Client: What is the target, and where does the binder sit?

Consultant: It is a DUF4286 family protein from a Deltaproteobacteria bacterium, possibly a single domain of it. The binder, a nanobody, covers a helical stretch, the following loops and a little of one strand.

Client: Here are the starting sequences, with the nanobody numbered sequentially rather than by an antibody scheme.

Target: MGDAPTTPTTERGLMLVFSNSTDPGRIAEFNRWYDEIHLREVLQVPGVVGATRYELDEDQMMPGDDGFGRRFLAIYEIEAEDLGRVRDVLRSTSGERSHSDLLELDPLPAMAIFRQLGPRMDP

Nanobody: DVQLVESGGGLVQPGGSLRLSCAASESGYSSGSMAWYRQGPGEQRELVAVIYKDGGLKYADSVKGRFTISRDNAKNMVYLLMSNLRPEDTAVYYCNRLFGGPWGQGTQVTVSS

Folding the sequences together gives this model.
């Protein structure tokens, strides 16, 4: 068989979103909205292929480490021919997603997109 | 992506008023959740006001009662009416969808005697 599959090169990355709730007495409600509505809406964006949520653990590597002042982390897995295109769609559709008064916006959630540098390493 | 053009900034005395405008290049864009942000000298960009797609409003505590966000969907415009301005309101003001991008040039508001 000759060369030349024309399979597009896949780029992989992560979008990390650090956030808080506005109301510590309603965390269960905040998590339900995030898990059942918000994550699902973000997952509809082509190229967003997975999402996992985490909460800041009680014990950290150093005293005083505090998750950059945010208690919750959403990690979105992104796979596409062009990660920039996925970013553009995420930004252009952001105003169409449902909101919750339980999501703290002052300060804003912290967000960053990271491009995969190398293969996953296992023990 | 949609272009957003902010305007209406300027130099104003404390206690004064300004109305900022935000024009979106794509029809219908401003009917989603939209926000005004600002960035003062040496500061990170912060949220000022939100108008959600369902019409709900949210304001930063520092501007509550002094600023009003509104929009005109027929003109594809979002506005920020700023009253009782203070020196700490000095910043470049930006409009975008909530968590949107890319960003326009912004419009400078300077509150000084």
């Amino acid at each position: 068989m000759g060369d030349a599959p024309t399979t597009p090169t896949t780029e992989r990355g992560l979008m990390l979103v650090f956030s808080n709730s506005t109301d510590p007495g309603r965390i269960a409600e905040f998590n339900r909205w995030y898990d059942e509505i918000h994550l699902r809406e973000v997952l509809q964006v082509p190229g967003v292929v997975g999402a996992t949520r985490y909460e800041l653990d009680e014990d950290q590597m150093m005293p005083g480490d505090d998750g950059f002042g945010r208690r919750f982390l959403a990690i979105y897995e992104i796979e596409a021919e062009d990660l920039g295109r996925v970013r553009d769609v995420l930004r252009s559709t952001s105003g169409e997603r449902s909101h919750s008064d339980l999501l703290e916006l002052d300060p804003l959630p912290a967000m960053a997109i990271f491009r995969q540098l190398g293969p996953r390493m296992d023990p | 992506d949609v272009q957003l053009v902010e305007s209406g900034g300027g130099l104003v005395q404390p206690g004064g008023s300004l109305r900022l405008s935000c024009a979106a290049s794509e029809s219908g864009y401003s009917s989603g959740s939209m926000a005004w942000y600002r960035q003062g000298p040496g500061e990170q960009r912060e949220l000022v006001a939100v108008i959600y797609k369902d019409g709900g409003l949210k304001y930063a505590d520092s501007v509550k009662g002094r600023f009003t966000i509104s929009r005109d969907n027929a003109k594809n415009m979002v506005y920020l009416l700023m009253s009782n301005l203070r020196p700490e309101d000095t910043a470049v003001y930006y409009c975008n969808r909530l968590f949107g991008g890319p960003w326009g040039q912004g419009t400078q508001v300077t509150v000084s005697s």

Consultant: All structures and binding effects here are computed from modelled interfaces, not measured. Each mutant is compared with the template, the best design so far.

Client: What do R97F and F99L in CDR3 do?

Consultant: The mutant is predicted to bind better and becomes the template. Binder position 97 gives up a salt bridge with target E96 and a hydrogen bond to target S92, packing against S92 instead. The leucine keeps target L105, P109 and M111 but loses L108, while binder G100 gains a backbone hydrogen bond to target S94. Either substitution could be responsible.

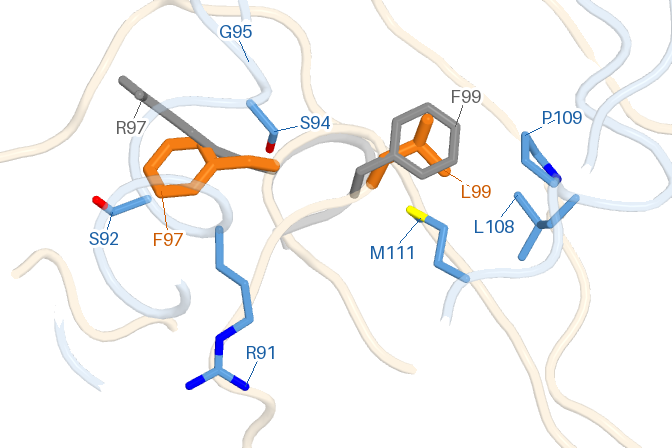
R97F and F99L near target S92, P109 and M111, with old side chains gray, new ones orange and target residues blue. Only one of the repeated predictions is pictured each time, with dashes for its possible hydrogen bonds; only those that persist from model to model count as bonds in the text.

Client: And Y52L, K53M and D54T in CDR2?

Consultant: Predicted binding is far worse. The leucine still meets target H99, but methionine cannot replace lysine's hydrogen bond to the target E96 backbone, and threonine makes no lasting contact. Binder K58 and L98 also leave target L105.

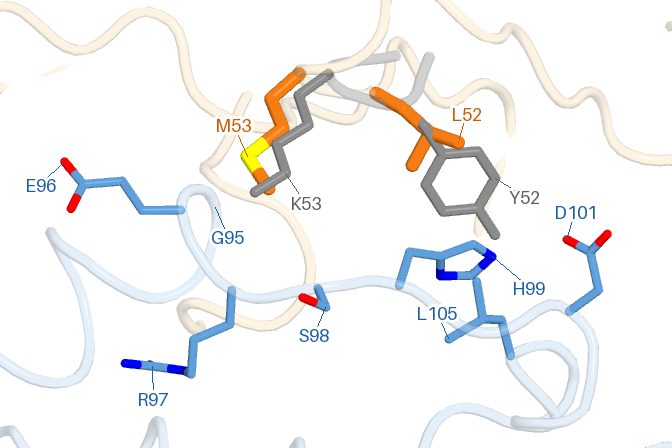
Y52L and K53M near target E96 and H99.

Client: What about S33Y in CDR1 with G101W in CDR3?

Consultant: This is predicted to bind worse. The tyrosine reaches target H99, S100 and L105, and the tryptophan lies against target R91, but backbone hydrogen bonds to target G95 and R91 disappear. The binder shifts, perhaps to accommodate the bulk.

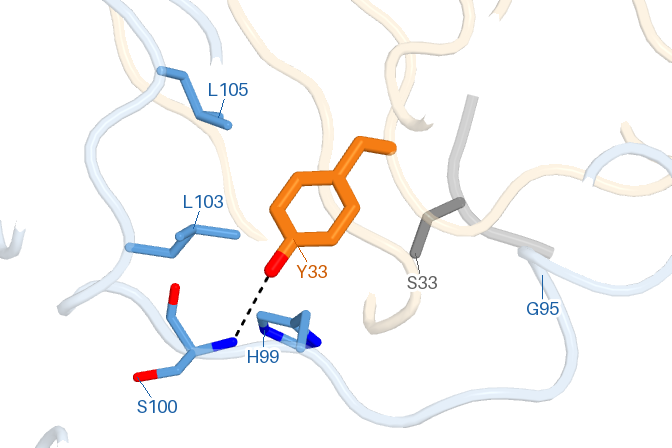
S33Y near target G95, H99 and L105.

Client: K53P alone?

Consultant: It is predicted to bind far worse. Proline cannot make lysine's bond to the target E96 backbone and may distort CDR2, but the modelled placement is too uncertain to say.

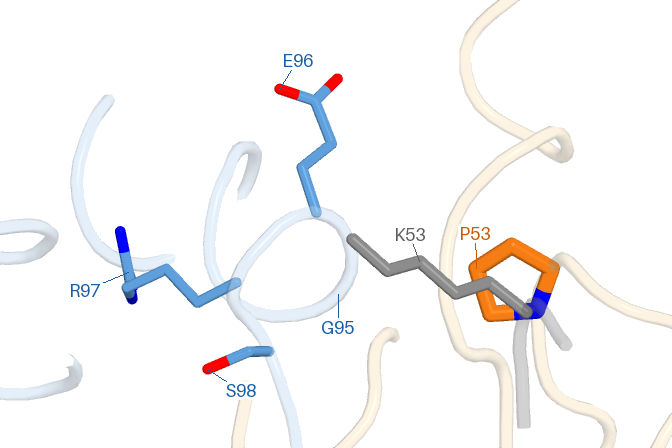
K53P near target G95 and E96.

Client: How do Y52V and F97I fare?

Consultant: Worse, by prediction. Both still touch their target partners, H99 and S92, though smaller side chains may cover them less well than rings. Binder K58 trades target L105 for a salt bridge with target D101.

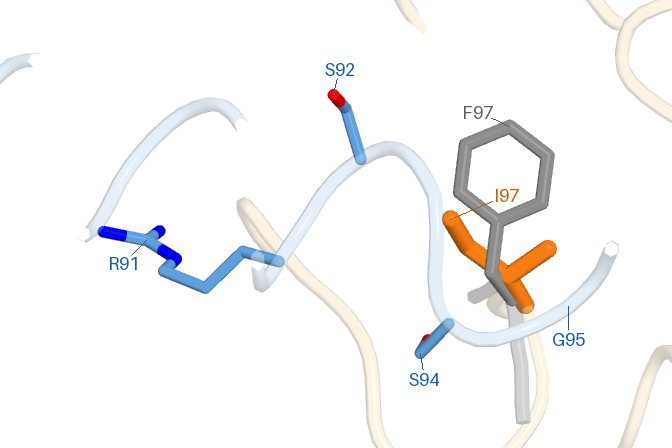
F97I near target R91 and S92.

Client: Take G32N in CDR1, with N96D and P102W in CDR3.

Consultant: These are predicted to bind better, and all three enter the template. The asparagine settles against target G95, which glycine only grazed. The aspartate forms a salt bridge with target R91 where there was no stable contact, and the tryptophan rests on that same arginine.

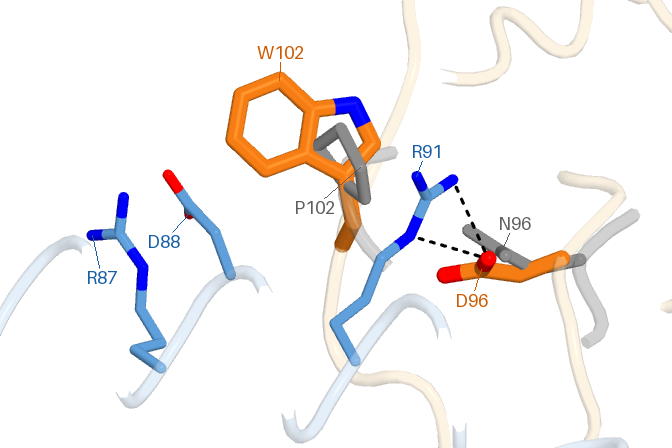
N96D and P102W near target R87, D88 and R91.

Client: What follows from Y52W, L99Y and W102V?

Consultant: Far worse predicted binding. The new tryptophan adds target L105 and the valine meets target R87 and R91. However, the tyrosine leaves target P109 for S94 and L103, and binder G100 loses its bond to target S94. Tyrosine may fit this nonpolar patch poorly.

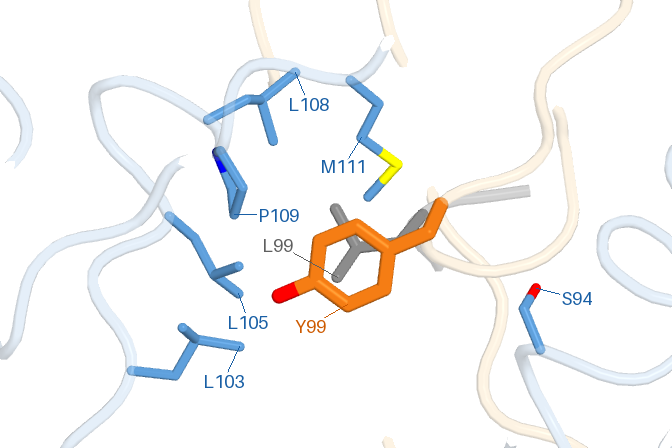
L99Y near target S94, L103, L105 and P109.

Client: And F97D with W102Q?

Consultant: That pair is predicted to bind far worse. Two rings lying against target R91 become polar groups that hardly reach it. The binder moves, losing hydrogen bonds to target G95 and E96. A negative charge near the arginine is apparently not enough.

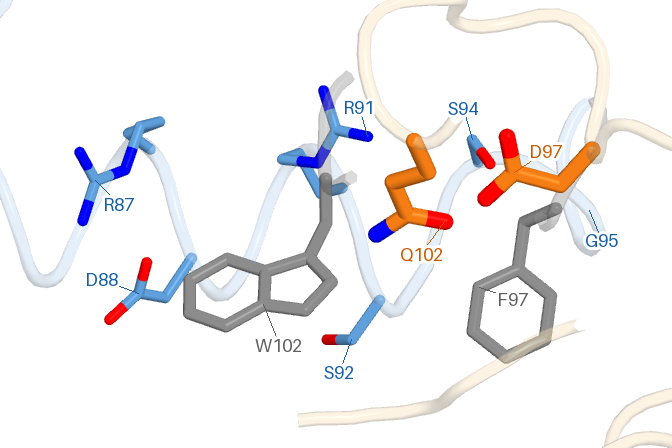
F97D and W102Q near target R91, S92 and S94.

Client: What does S33D do by itself?

Consultant: Predicted binding is about the same, so the template keeps serine. The bond to target G95 runs between backbones and survives the swap. Binder K53 switches from the target E96 backbone to those of G95 and R97.

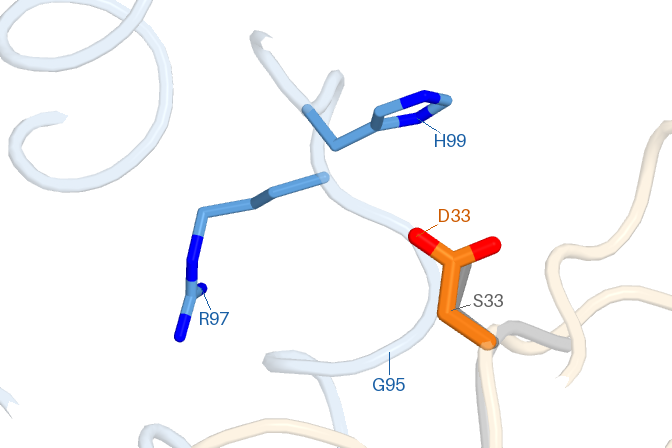
S33D near target G95, R97 and H99.

Client: How about D54Y and L98Y?

Consultant: The mutant is predicted to bind far worse. Binder Y54 finds no lasting partner, while Y98 keeps leucine's contacts with target S94 and L105. Framework L47 loses target L108, but the contacts hardly explain so large a drop.

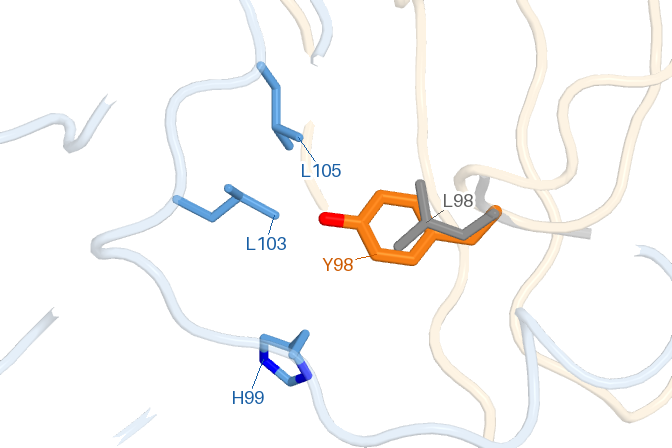
L98Y near target H99, L103 and L105.

Client: N32H, D54S and F97K together?

Consultant: They are predicted to bind worse. The histidine adds target E96, and the serine, like the aspartate, only brushes target H99. The lysine keeps target S92 but loses R91, possibly through charge repulsion.

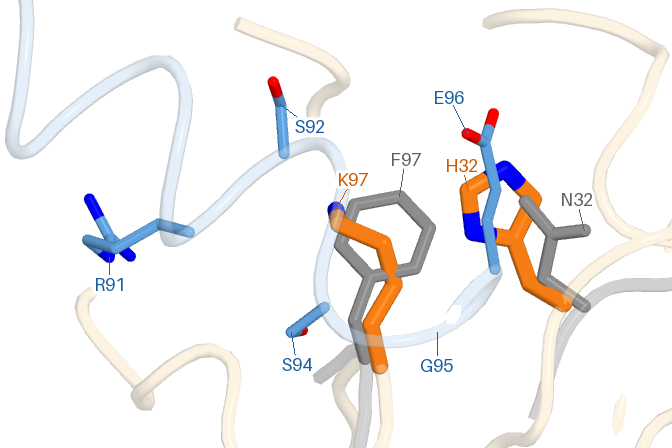
N32H and F97K near target R91, S92 and E96.

Client: What happens with D96N and G101A?

Consultant: Binding is predicted to be far worse. Neutral asparagine loses the salt bridge with target R91. Alanine adds packing on that arginine but may restrict a loop that favors glycine.

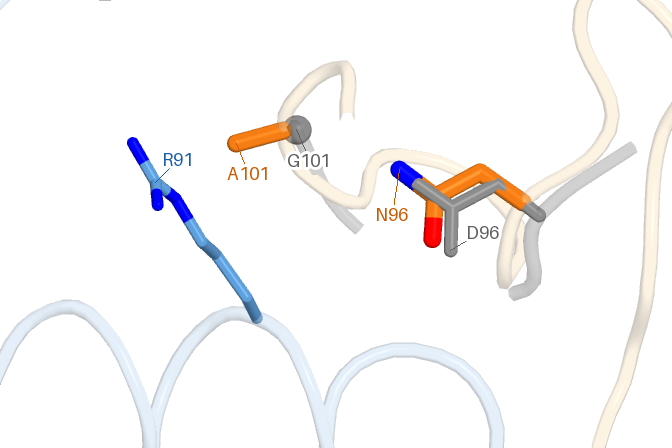
D96N and G101A near target R91.

Client: And D96N with W102P?

Consultant: Predicted binding is essentially unchanged, and the template stays. The salt bridge and tryptophan's packing on target R91 both go, while binder G101 gains a backbone hydrogen bond to it. The two substitutions might offset each other.

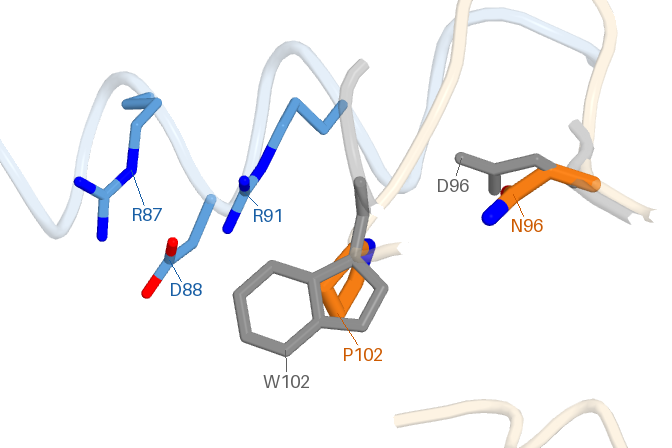
D96N and W102P near target R87, D88 and R91.

Client: What of S33V and F97R?

Consultant: These are predicted to bind far worse. Valine touches target G95 and H99 but loses the backbone bond to G95. Arginine replaces the ring's packing on target R91 and S92 with a bond to the R91 backbone and contact with G95. Binder L47 and K58 also lose target L108 and L105, respectively.

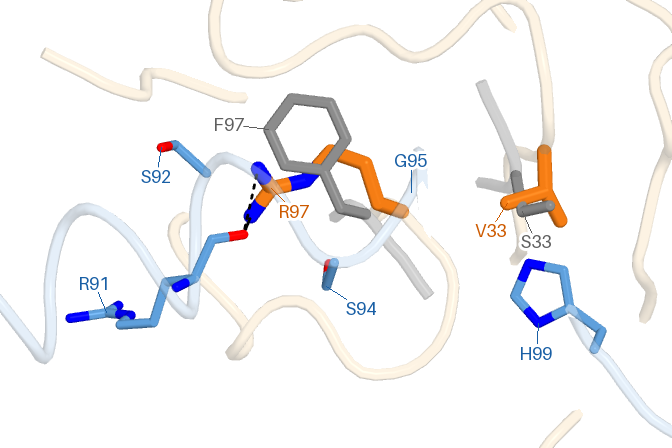
S33V and F97R near target R91, S92 and G95.

Client: K53Y with the framework substitution K58I?

Consultant: Predicted binding gets worse. The tyrosine abandons target E96 for H99, and the isoleucine loses target L105. Lysine's long, flexible chain may provide the reach at both positions.

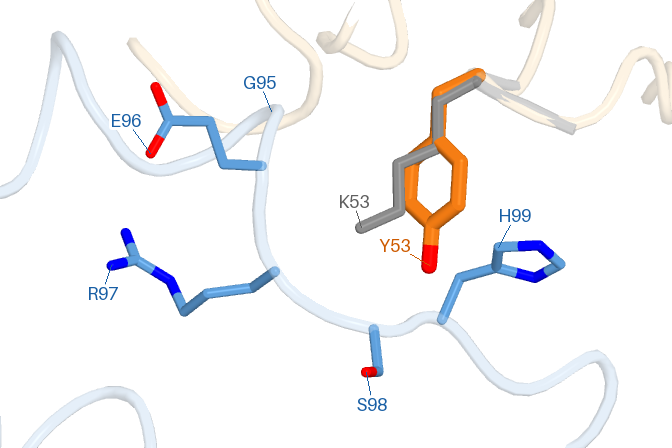
K53Y near target E96 and H99.

Client: What about W102P alone?

Consultant: It is predicted to bind better, so the template regains its original proline. Proline makes no persistent target contact, but neighboring binder W103 now lies against target R87, and binder N32 reaches target E96. The benefit may come through loop shape. This mutant differs from the D96N and W102P pair only by keeping aspartate, which supports a role for the salt bridge.

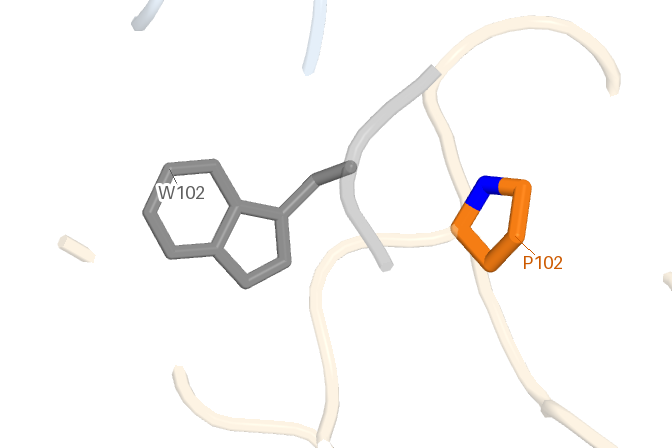
W102P, with the old binder laid onto the new pose and no target residue close enough to draw.

Client: And S33Y with Y52W?

Consultant: The prediction is far worse binding. The bonded backbone at target G95 and the contact with target H99 persist, but both new rings press on target L105. The binder shifts and framework L47 loses that leucine, suggesting crowding.

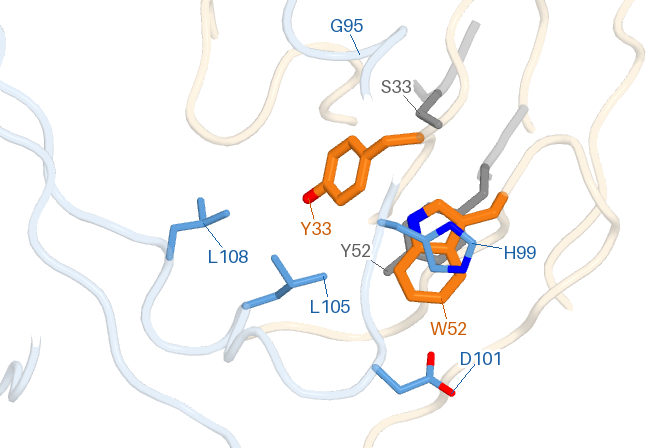
S33Y and Y52W near target G95, H99 and L105.

Client: What do D96E and L99V give?

Consultant: They are predicted to bind far worse. Glutamate preserves the salt bridge with target R91, but the shorter valine loses target L105 and P109 while keeping M111. Binder L98 and G100 both lose their backbone bonds to target S94, so even conservative swaps appear able to unseat CDR3.

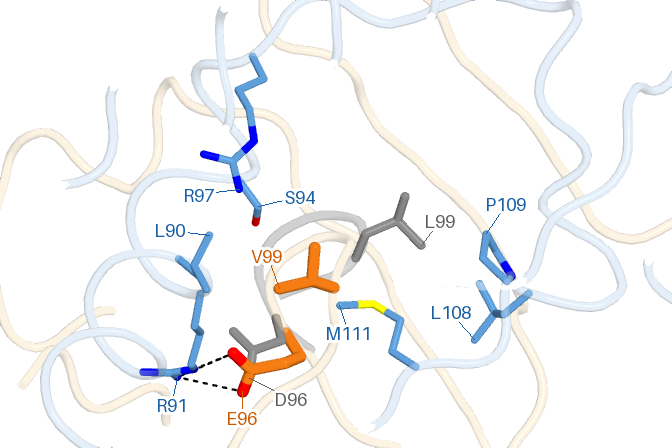
D96E and L99V near target R91, S94, P109 and M111.

Client: Which design is best overall?

Consultant: The template carrying G32N, N96D, R97F and F99L. It is predicted to bind far better than the start, with a confidently modelled interface.

Its sequence: DVQLVESGGGLVQPGGSLRLSCAASESGYSSNSMAWYRQGPGEQRELVAVIYKDGGLKYADSVKGRFTISRDNAKNMVYLLMSNLRPEDTAVYYCDFLLGGPWGQGTQVTVSS

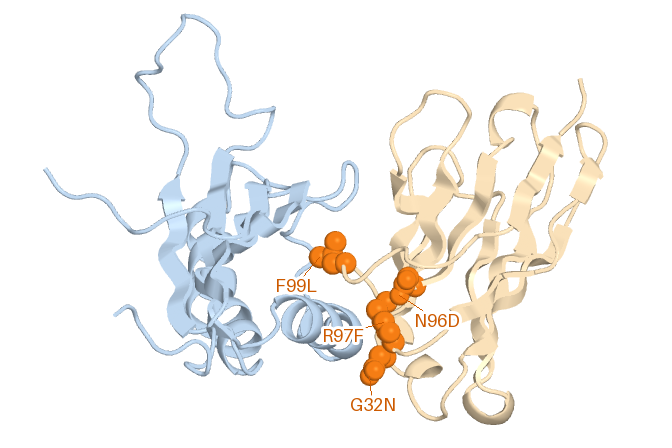
The final complex, with the target pale blue, the binder pale orange and side chains that differ from the start as orange spheres.

Client: So what does this target want from a binder?

Consultant: Around target R91 and S92, the predictions favor aspartate at binder 96 for the salt bridge and phenylalanine at 97 for packing, with proline at 102 and W103 resting on target R87 and R91. On the nonpolar patch of target L105, L108, P109 and M111, they favor leucine at binder 99, supported by framework Y37, L47 and K58.

They also favor keeping backbone hydrogen bonds from binder L98 and G100 to target S94, and from a small residue at binder 33 to target G95. Nearby, binder N32 covers target G95 and E96, K53 bonds to the E96 backbone, and Y52 meets target H99.

The predictions disfavor proline at binder 53 and tryptophan in place of proline at 102. Bulk at 33, charge at 97 and replacements for Y52, L99 or G101 also look risky, although those appear only in combined substitutions.